# Designing a minibinder for an Fe-S metabolism protein

The target is an Fe-S metabolism associated domain-containing protein. Its site is a largely helical surface, with hydrophobic side chains flanked by charged ones.

Target sequence: MTTPTISEVQEDIIETFNFLGDWTTRYEHIIDLGKQVEDFPDELRVDKNKMEGCQSQVWIVSEMCEGKLFISATSDSAIVRGLIALLLQVYSEREPAEVLTNPPDFVKEINLSEHLSPTRSNGLAAMVSQIMQMAALEQKRIDT

Starting minibinder, 63 residues: NRIDFEKYSDDELKAMIDIWINGHGYEYYGMPSFKIPEGLAKSMNDDDFDRLAILYFERRRAQ

Here is the predicted structure of the unmutated complex.
């Protein structure tokens, strides 16, 4: 079984949200996805792992394993955990180069930012930026 | 004081969700046409909306 590419995962997300239709149903799906986010170890819920500038608390860590970036994250908000779930489906367990060359096109395609509060839209952008920074750091280590 | 969402019907909860999501709160669609206190959507923060959404979806699944 082959692992889907970032592009294929994003297309699946777009098709799923198009099928769900109205935004109330889409939000239910987002909350359900957040329930599936893996438990985040309490010992890693520390300030050094906490993202800056988010109203909801978000903790995020990553590690390289066998050339792939593994990302773990959680939040105290059910909806933010759902946003995390979408981003992890797309970007976790990827080579850094794949992450860096694949922006989160699904966000625009489903109009996600337009249906989030300004605070949550900014938090989503911050999470994407953090993931790109993690991938860039690891890619630099590979290139040196 | 936390907003008491438990006193609203399922239709009222759904209307509040729809207004908040599609209007980025109250301002996108103007005044709602149903019997929810004026300005309620304007006074909600993100935590209030989380509670509203969770309550509504859990009620729907329990039916």
């Amino acid at each position: 079984m082959t692992t889907p590419t970032i592009s294929e995962v994003q297309e699946d997300i777009i098709e799923t949200f198009n099928f769900l239709g109205d935004w109330t149903t889409r939000y239910e799906h987002i909350i359900d996805l957040g329930k599936q986010v893996e438990d985040f170890p309490d010992e890693l819920r520390v300030d050094k792992n906490k993202m800056e500038g988010c109203q909801s608390q978000v903790w995020i860590v990553s590690e390289m394993c066998e050339g792939k970036l593994f990302i773990s994250a959680t939040s105290d908000s059910a909806i933010v955990r759902g946003l995390i779930a979408l981003l992890l489906q797309v970007y976790s367990e990827r080579e850094p180069a794949e992450v860096l060359t694949n922006p989160p096109d699904f966000v625009k395609e489903i109009n996600l930012s337009e249906h989030l509060s300004p605070t949550r839209s900014n938090g989503l952008a911050a999470m994407v930026s953090q993931i790109m920074q993690m991938a860039a750091l690891e890619q630099k280590r590979i290139d040196t | 004081n936390r907003i008491d969402f438990e006193k609203y019907s399922d239709d009222e909860l759904k209307a509040m969700i729809d207004i908040w999501i599609n209007g980025h709160g109250y301002e996108y669609y103007g005044m709602p046409s149903f019997k929810i206190p004026e300005g309620l959507a304007k006074s909600m923060n993100d935590d209030d909306f989380d509670r509203l959404a969770i309550l509504y979806f859990e009620r729907r699944r329990a039916q």

Every structure and binding outcome here is computed; nothing has been measured.

Target residues are always labelled as such, and all others belong to the binder. At the start, binder helix 1 lies against target W23, T24 and Y27. Helix 3 crosses target I31 and I79, with target R120 at one end and the acidic target pair E28 and D32 at the other. Each mutant is built on the baseline, the best design so far, and compared with it.

## The faces of helices 1 and 3

The first mutant combines D46W and F49G in helix 3, and is expected to hurt badly. D46 hydrogen-bonds to target S117 and forms a salt bridge with target R120, while F49 rests on target Y27 and I79. The mutant has no reliable docked position. Lost charge, lost ring packing or glycine's tendency to loosen helices could each be responsible.

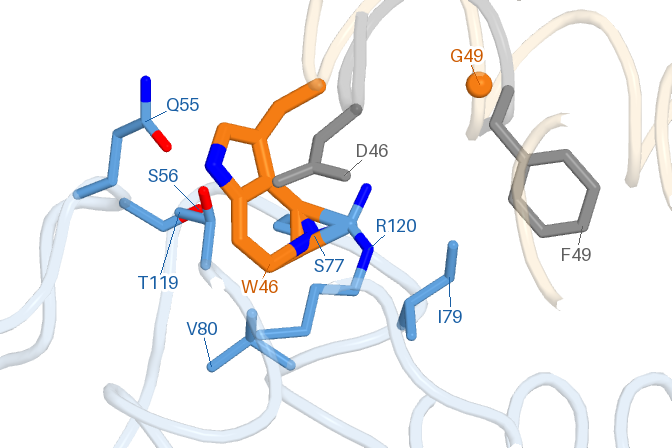
D46W and F49G near target I79 and R120, with old side chains gray, new ones orange and target residues blue. Each close-up shows one of several predicted models, with close polar atoms joined by dashes; only those that persist from model to model count as bonds in the text.

For I21M, N22Y, A53V and Y56Q, the predicted effect is strongly negative. I21 in helix 1 nestles against target W23, Y27 and H115, whereas the other three only graze the surface. No convincing complex emerges, perhaps because flexible methionine fits those rings less well.

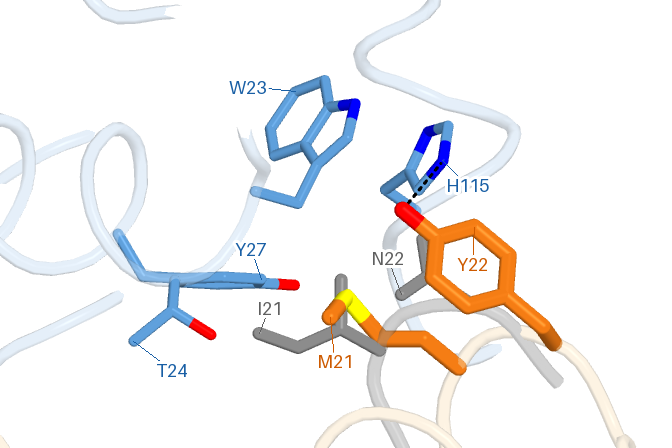
I21M and N22Y beside target W23, Y27 and H115.

D18N, N22T, H24R and R61M together are expected to hurt a great deal. In the baseline, D18 hydrogen-bonds to target T24 and R61 pairs with target E28 and D32; loop residue H24 has no lasting contact. Methionine cannot form salt bridges, but with the mutant's placement uncertain, no single mutation can be blamed.

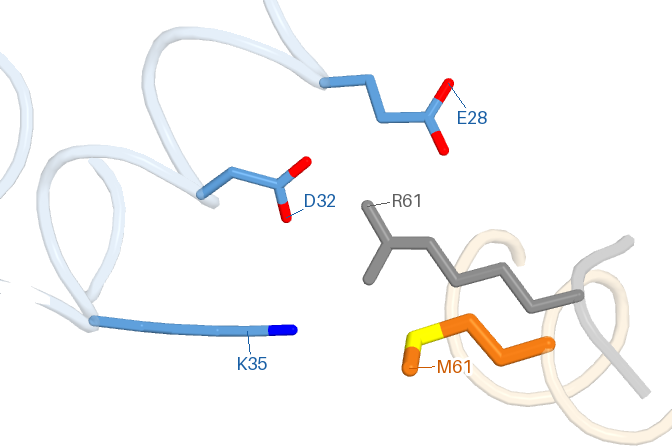
R61M beside target E28, D32 and K35.

Combining D18Q, W20S, H24K and D50L has a large negative predicted effect. W20 leans on target S117, and D50 hydrogen-bonds to target S77 while pairing with target R120. Leucine can do neither of D50's polar jobs, which may be why the model cannot place this binder.

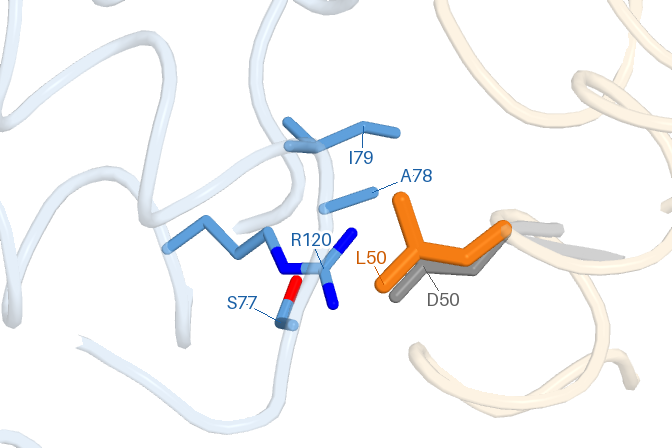
D50L overlaid on the baseline pose, near target S77, I79 and R120.

With D18N, D50L, A53L and R61L, the predicted effect is again strongly negative. The charged groups facing target T24, R120, E28 and D32 disappear, and position 53 grows beside target I31. Docking becomes unreliable, suggesting that extra hydrophobic bulk does not replace the polar contacts.

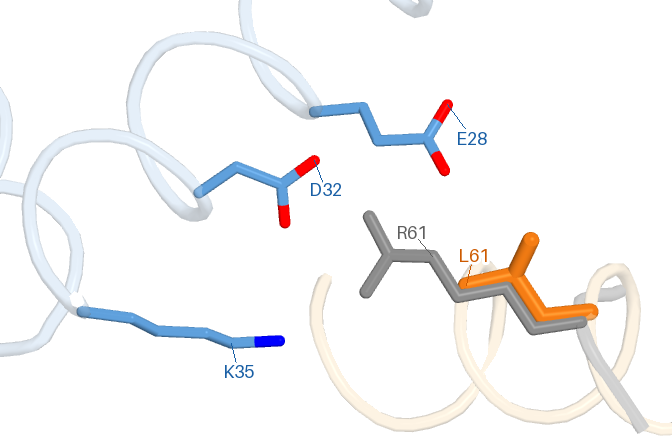
R61L overlaid on the baseline pose, near target E28, D32 and K35.

The pair I21H and N22Y is expected to hurt severely. Polar histidine replaces the isoleucine lying on target W23 and Y27, and no trustworthy arrangement remains. The I21M mutant also carries N22Y, so a bulky tyrosine near target H115 could explain both results.

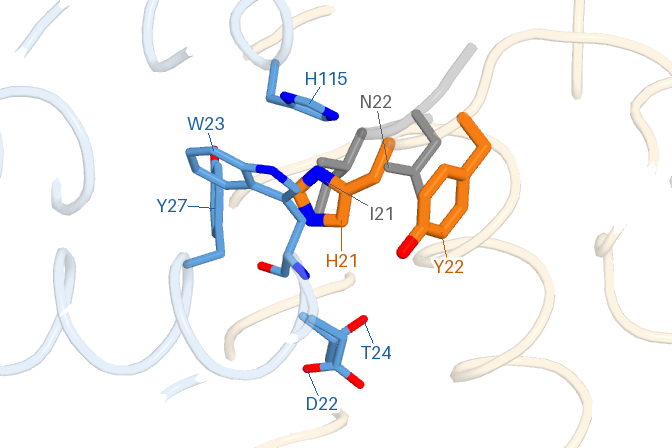
I21H and N22Y among target W23, Y27 and H115.

## Around target S77 and R120

D50E with R60K is expected to help. E50 keeps the hydrogen bond to target S77 and the salt bridge to target R120. It adds packing against target S77 and A78, plus hydrogen bonds to the backbone of target A78 and I79. Glutamate's extra carbon plausibly brings its acid within reach of those backbone groups. Position 60 makes no consistent contact either way, though its share is not isolated. Both mutations enter the baseline.

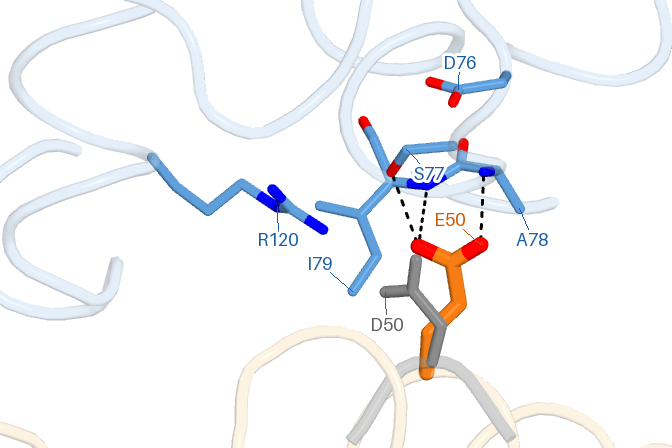
D50E beside target S77, A78, I79 and R120.

The predicted effect of I21A, D46E, Y56L and R61A is heavily negative. The alanines strip away side chains that meet target W23 and Y27 at one spot and target E28 and D32 at another. The binder has no dependable placement, so the effect of lengthening the acid beside target S117 cannot be read separately.

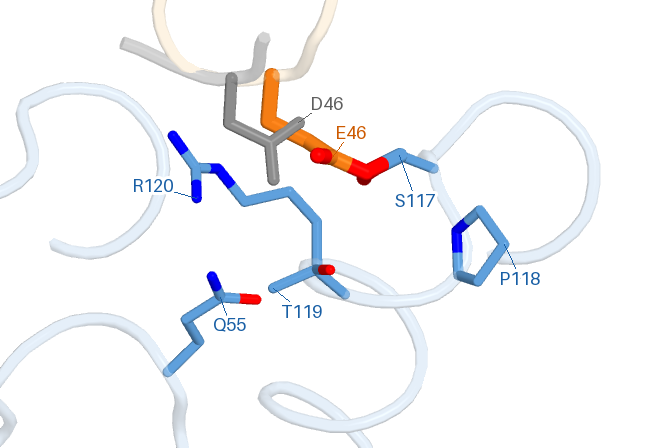
D46E near target S117, T119 and R120.

Y26W, F49R, E50Q and Y56R are expected to hurt greatly. Loop position 26 and helix position 56 have little or no contact to lose. However, F49R puts a charge where a ring covers target Y27 and I79, and E50Q neutralizes a partner of target R120. Either could explain the lack of a clear docking mode.

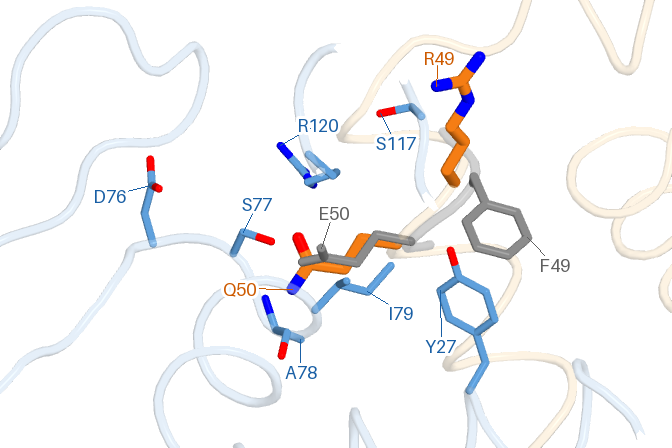
E50Q and F49R overlaid on the baseline pose, near target Y27, I79 and R120.

## Target T24 and the path of helix 3

Pairing D18Y with F57T gives a strongly negative prediction. F57 spreads across target T24, Y27, E28 and I31, a surface threonine is probably too small to cover. D18's hydrogen-bonding acid goes too, and the complex is left poorly defined.

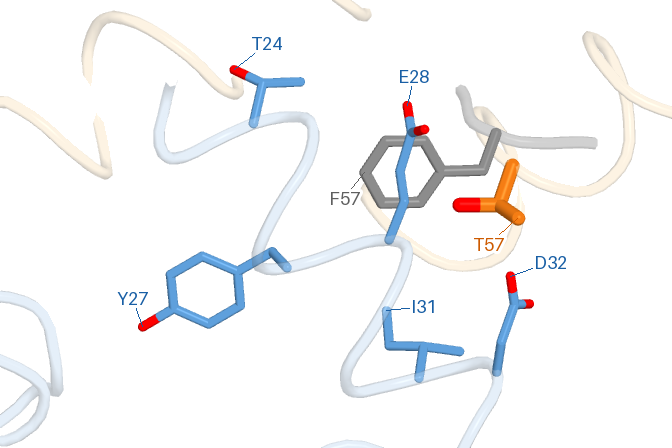
F57T facing target T24, Y27, E28 and I31.

K14T with F57K is also expected to hurt badly. Baseline K14, in helix 1, touches target T24, and the mutant cannot be positioned with confidence. Lysine at 57 might seem suited to the target's nearby acids, but both F57 mutants are consistent with a need for a broad hydrophobic ring.

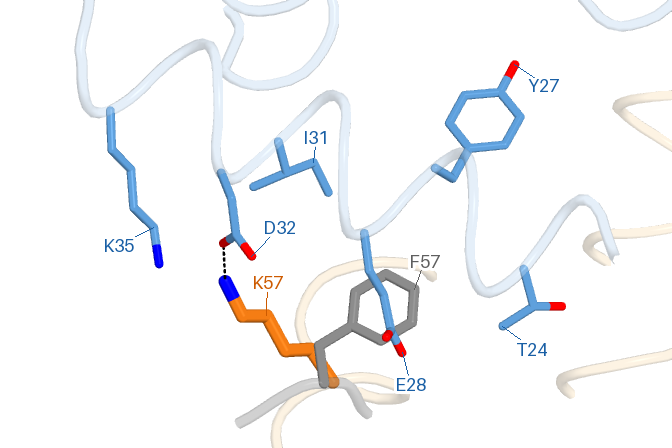
F57K near target Y27, E28, I31 and D32.

For D18H and E50I, the predicted effect is sharply negative. Isoleucine cannot reproduce E50's hydrogen bonds or salt bridge, and histidine changes the partner of target T24. Either loss might account for the uncertain docking.

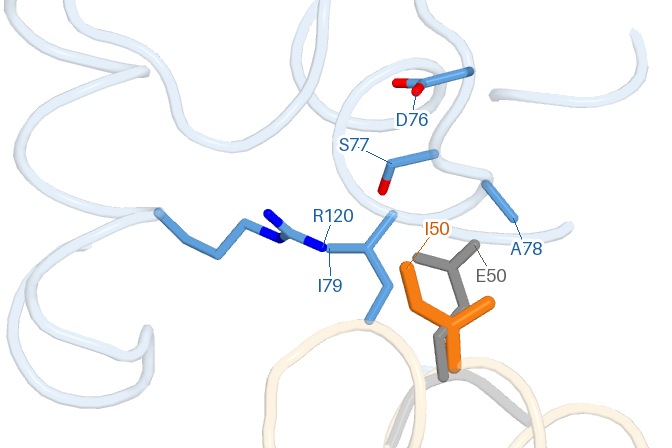
E50I overlaid on the baseline pose, near target S77, A78, I79 and R120.

I54L with R61Q is predicted to be roughly neutral, so the baseline stays. L54 settles against target I31 and A78, which I54 only brushes, while Q61 gives up the salt bridges to target E28 and D32. Gain and loss may cancel. Alternatively, R61 may be worth little because it also sits near the positive target K35.

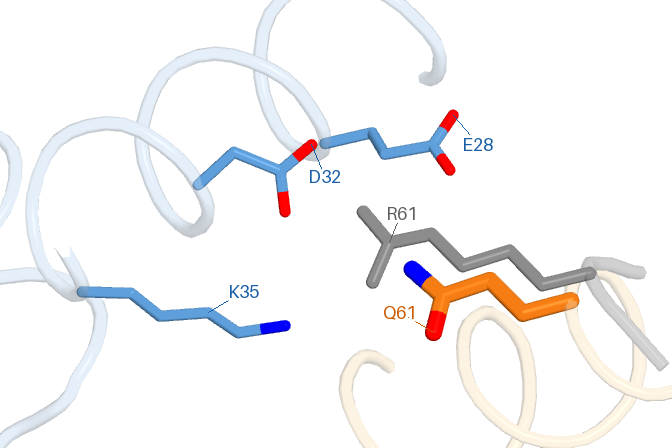
R61Q beside target E28, D32 and K35.

## Binder loops and the edges of the site

G25I in a loop and P37L in helix 2 have a positive predicted effect, and both are carried forward. Neither position holds a contact with the target before or after, so the contacts do not explain the gain.

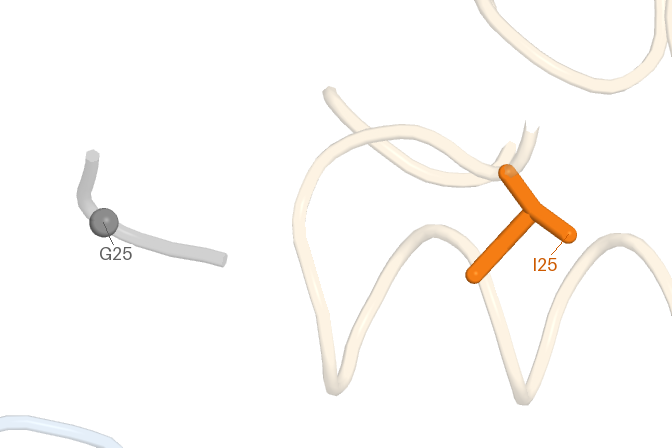
G25I, with the old binder overlaid on the new pose and no target residue close enough to draw.

Next, D46E, D47A, E50N and F57N are expected to hurt severely. D47 only skims target R120, but the others alter helix 3's hydrogen bond to target S117, its network around target S77 and its ring on target I31. No credible pose results, plausibly because several anchors change at once.

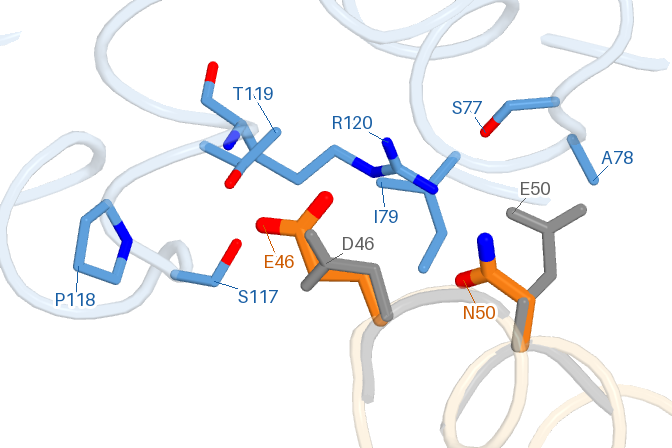
E50N and D46E overlaid on the baseline pose, near target S77, S117 and R120.

L13M, W20Y, I25G and G30S are expected to help, and this mutant becomes the baseline. Y20 touches target S117 more lightly than W20, positions 13, 25 and 30 stay out of steady contact, and K14 regains its packing on target T24. A subtle shift of helix 1 is possible, though the cause is unclear. The return to G25 suggests that isoleucine is not essential there.

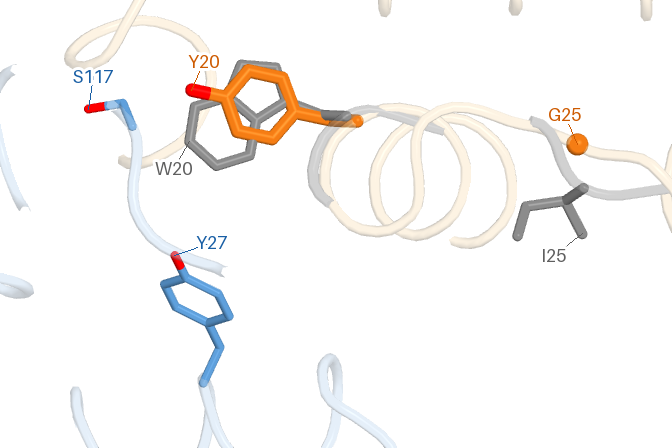
W20Y and I25G, with target Y27 and S117.

With M13L, N22F, S30G and N45S, the predicted effect is strongly negative. Yet F22 gains packing against target W23 and H115, D47 gains a salt bridge to target R120, and the other mutated positions remain off the interface. These contacts do not explain the drop. Reverting positions 13 and 30 may matter, as may the ring at 22 or the loop change at 45.

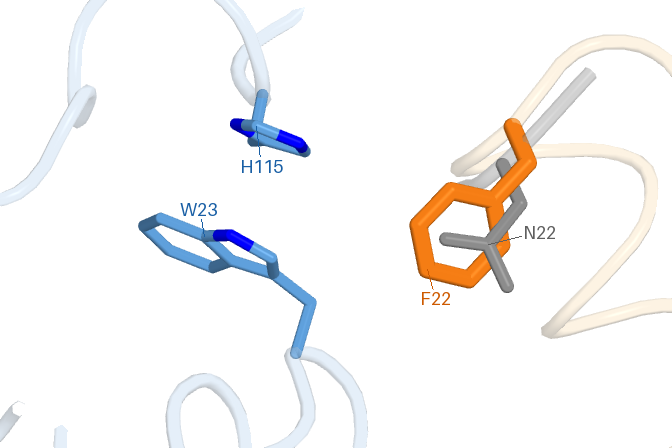
N22F beside target W23 and H115.

## The whole interface

The best design carries L13M, W20Y, G30S, P37L, D50E and R60K. It is predicted to be far better than the start, with a confidently modelled interface.

Final sequence: NRIDFEKYSDDEMKAMIDIYINGHGYEYYSMPSFKILEGLAKSMNDDDFERLAILYFERKRAQ

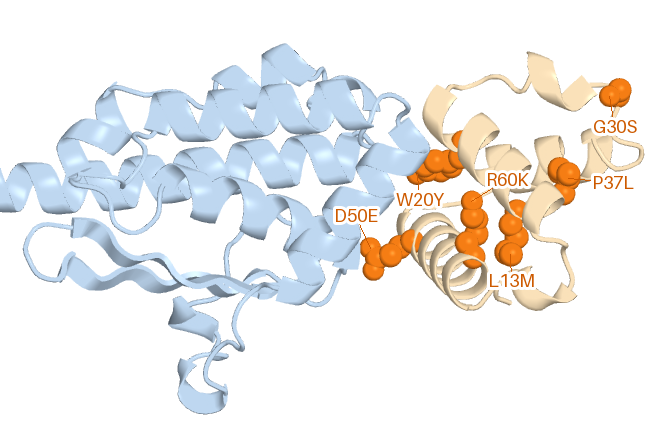
The final complex, with the target pale blue, the binder pale orange and side chains that differ from the start as orange spheres.

The predictions favor a hydrophobic center: I21 on target W23 and Y27, F49 on target Y27 and I79, and F57 and I54 on target I31. Around it they favor acids, notably a glutamate at 50 that reaches target S77, R120 and the backbone of target A78 and I79. D46 hydrogen-bonds to target S117, and D18 to target T24, where K14 and I17 also pack. R61 pairs with target E28 and D32, although glutamine is tolerated there alongside I54L.

They disfavor mutants that put small or polar side chains at 21, 49 or 57, remove the acid at 18 or 50, or place an aromatic ring at 22. Because these mutations always come in combination, each preference is an inference rather than an isolated effect.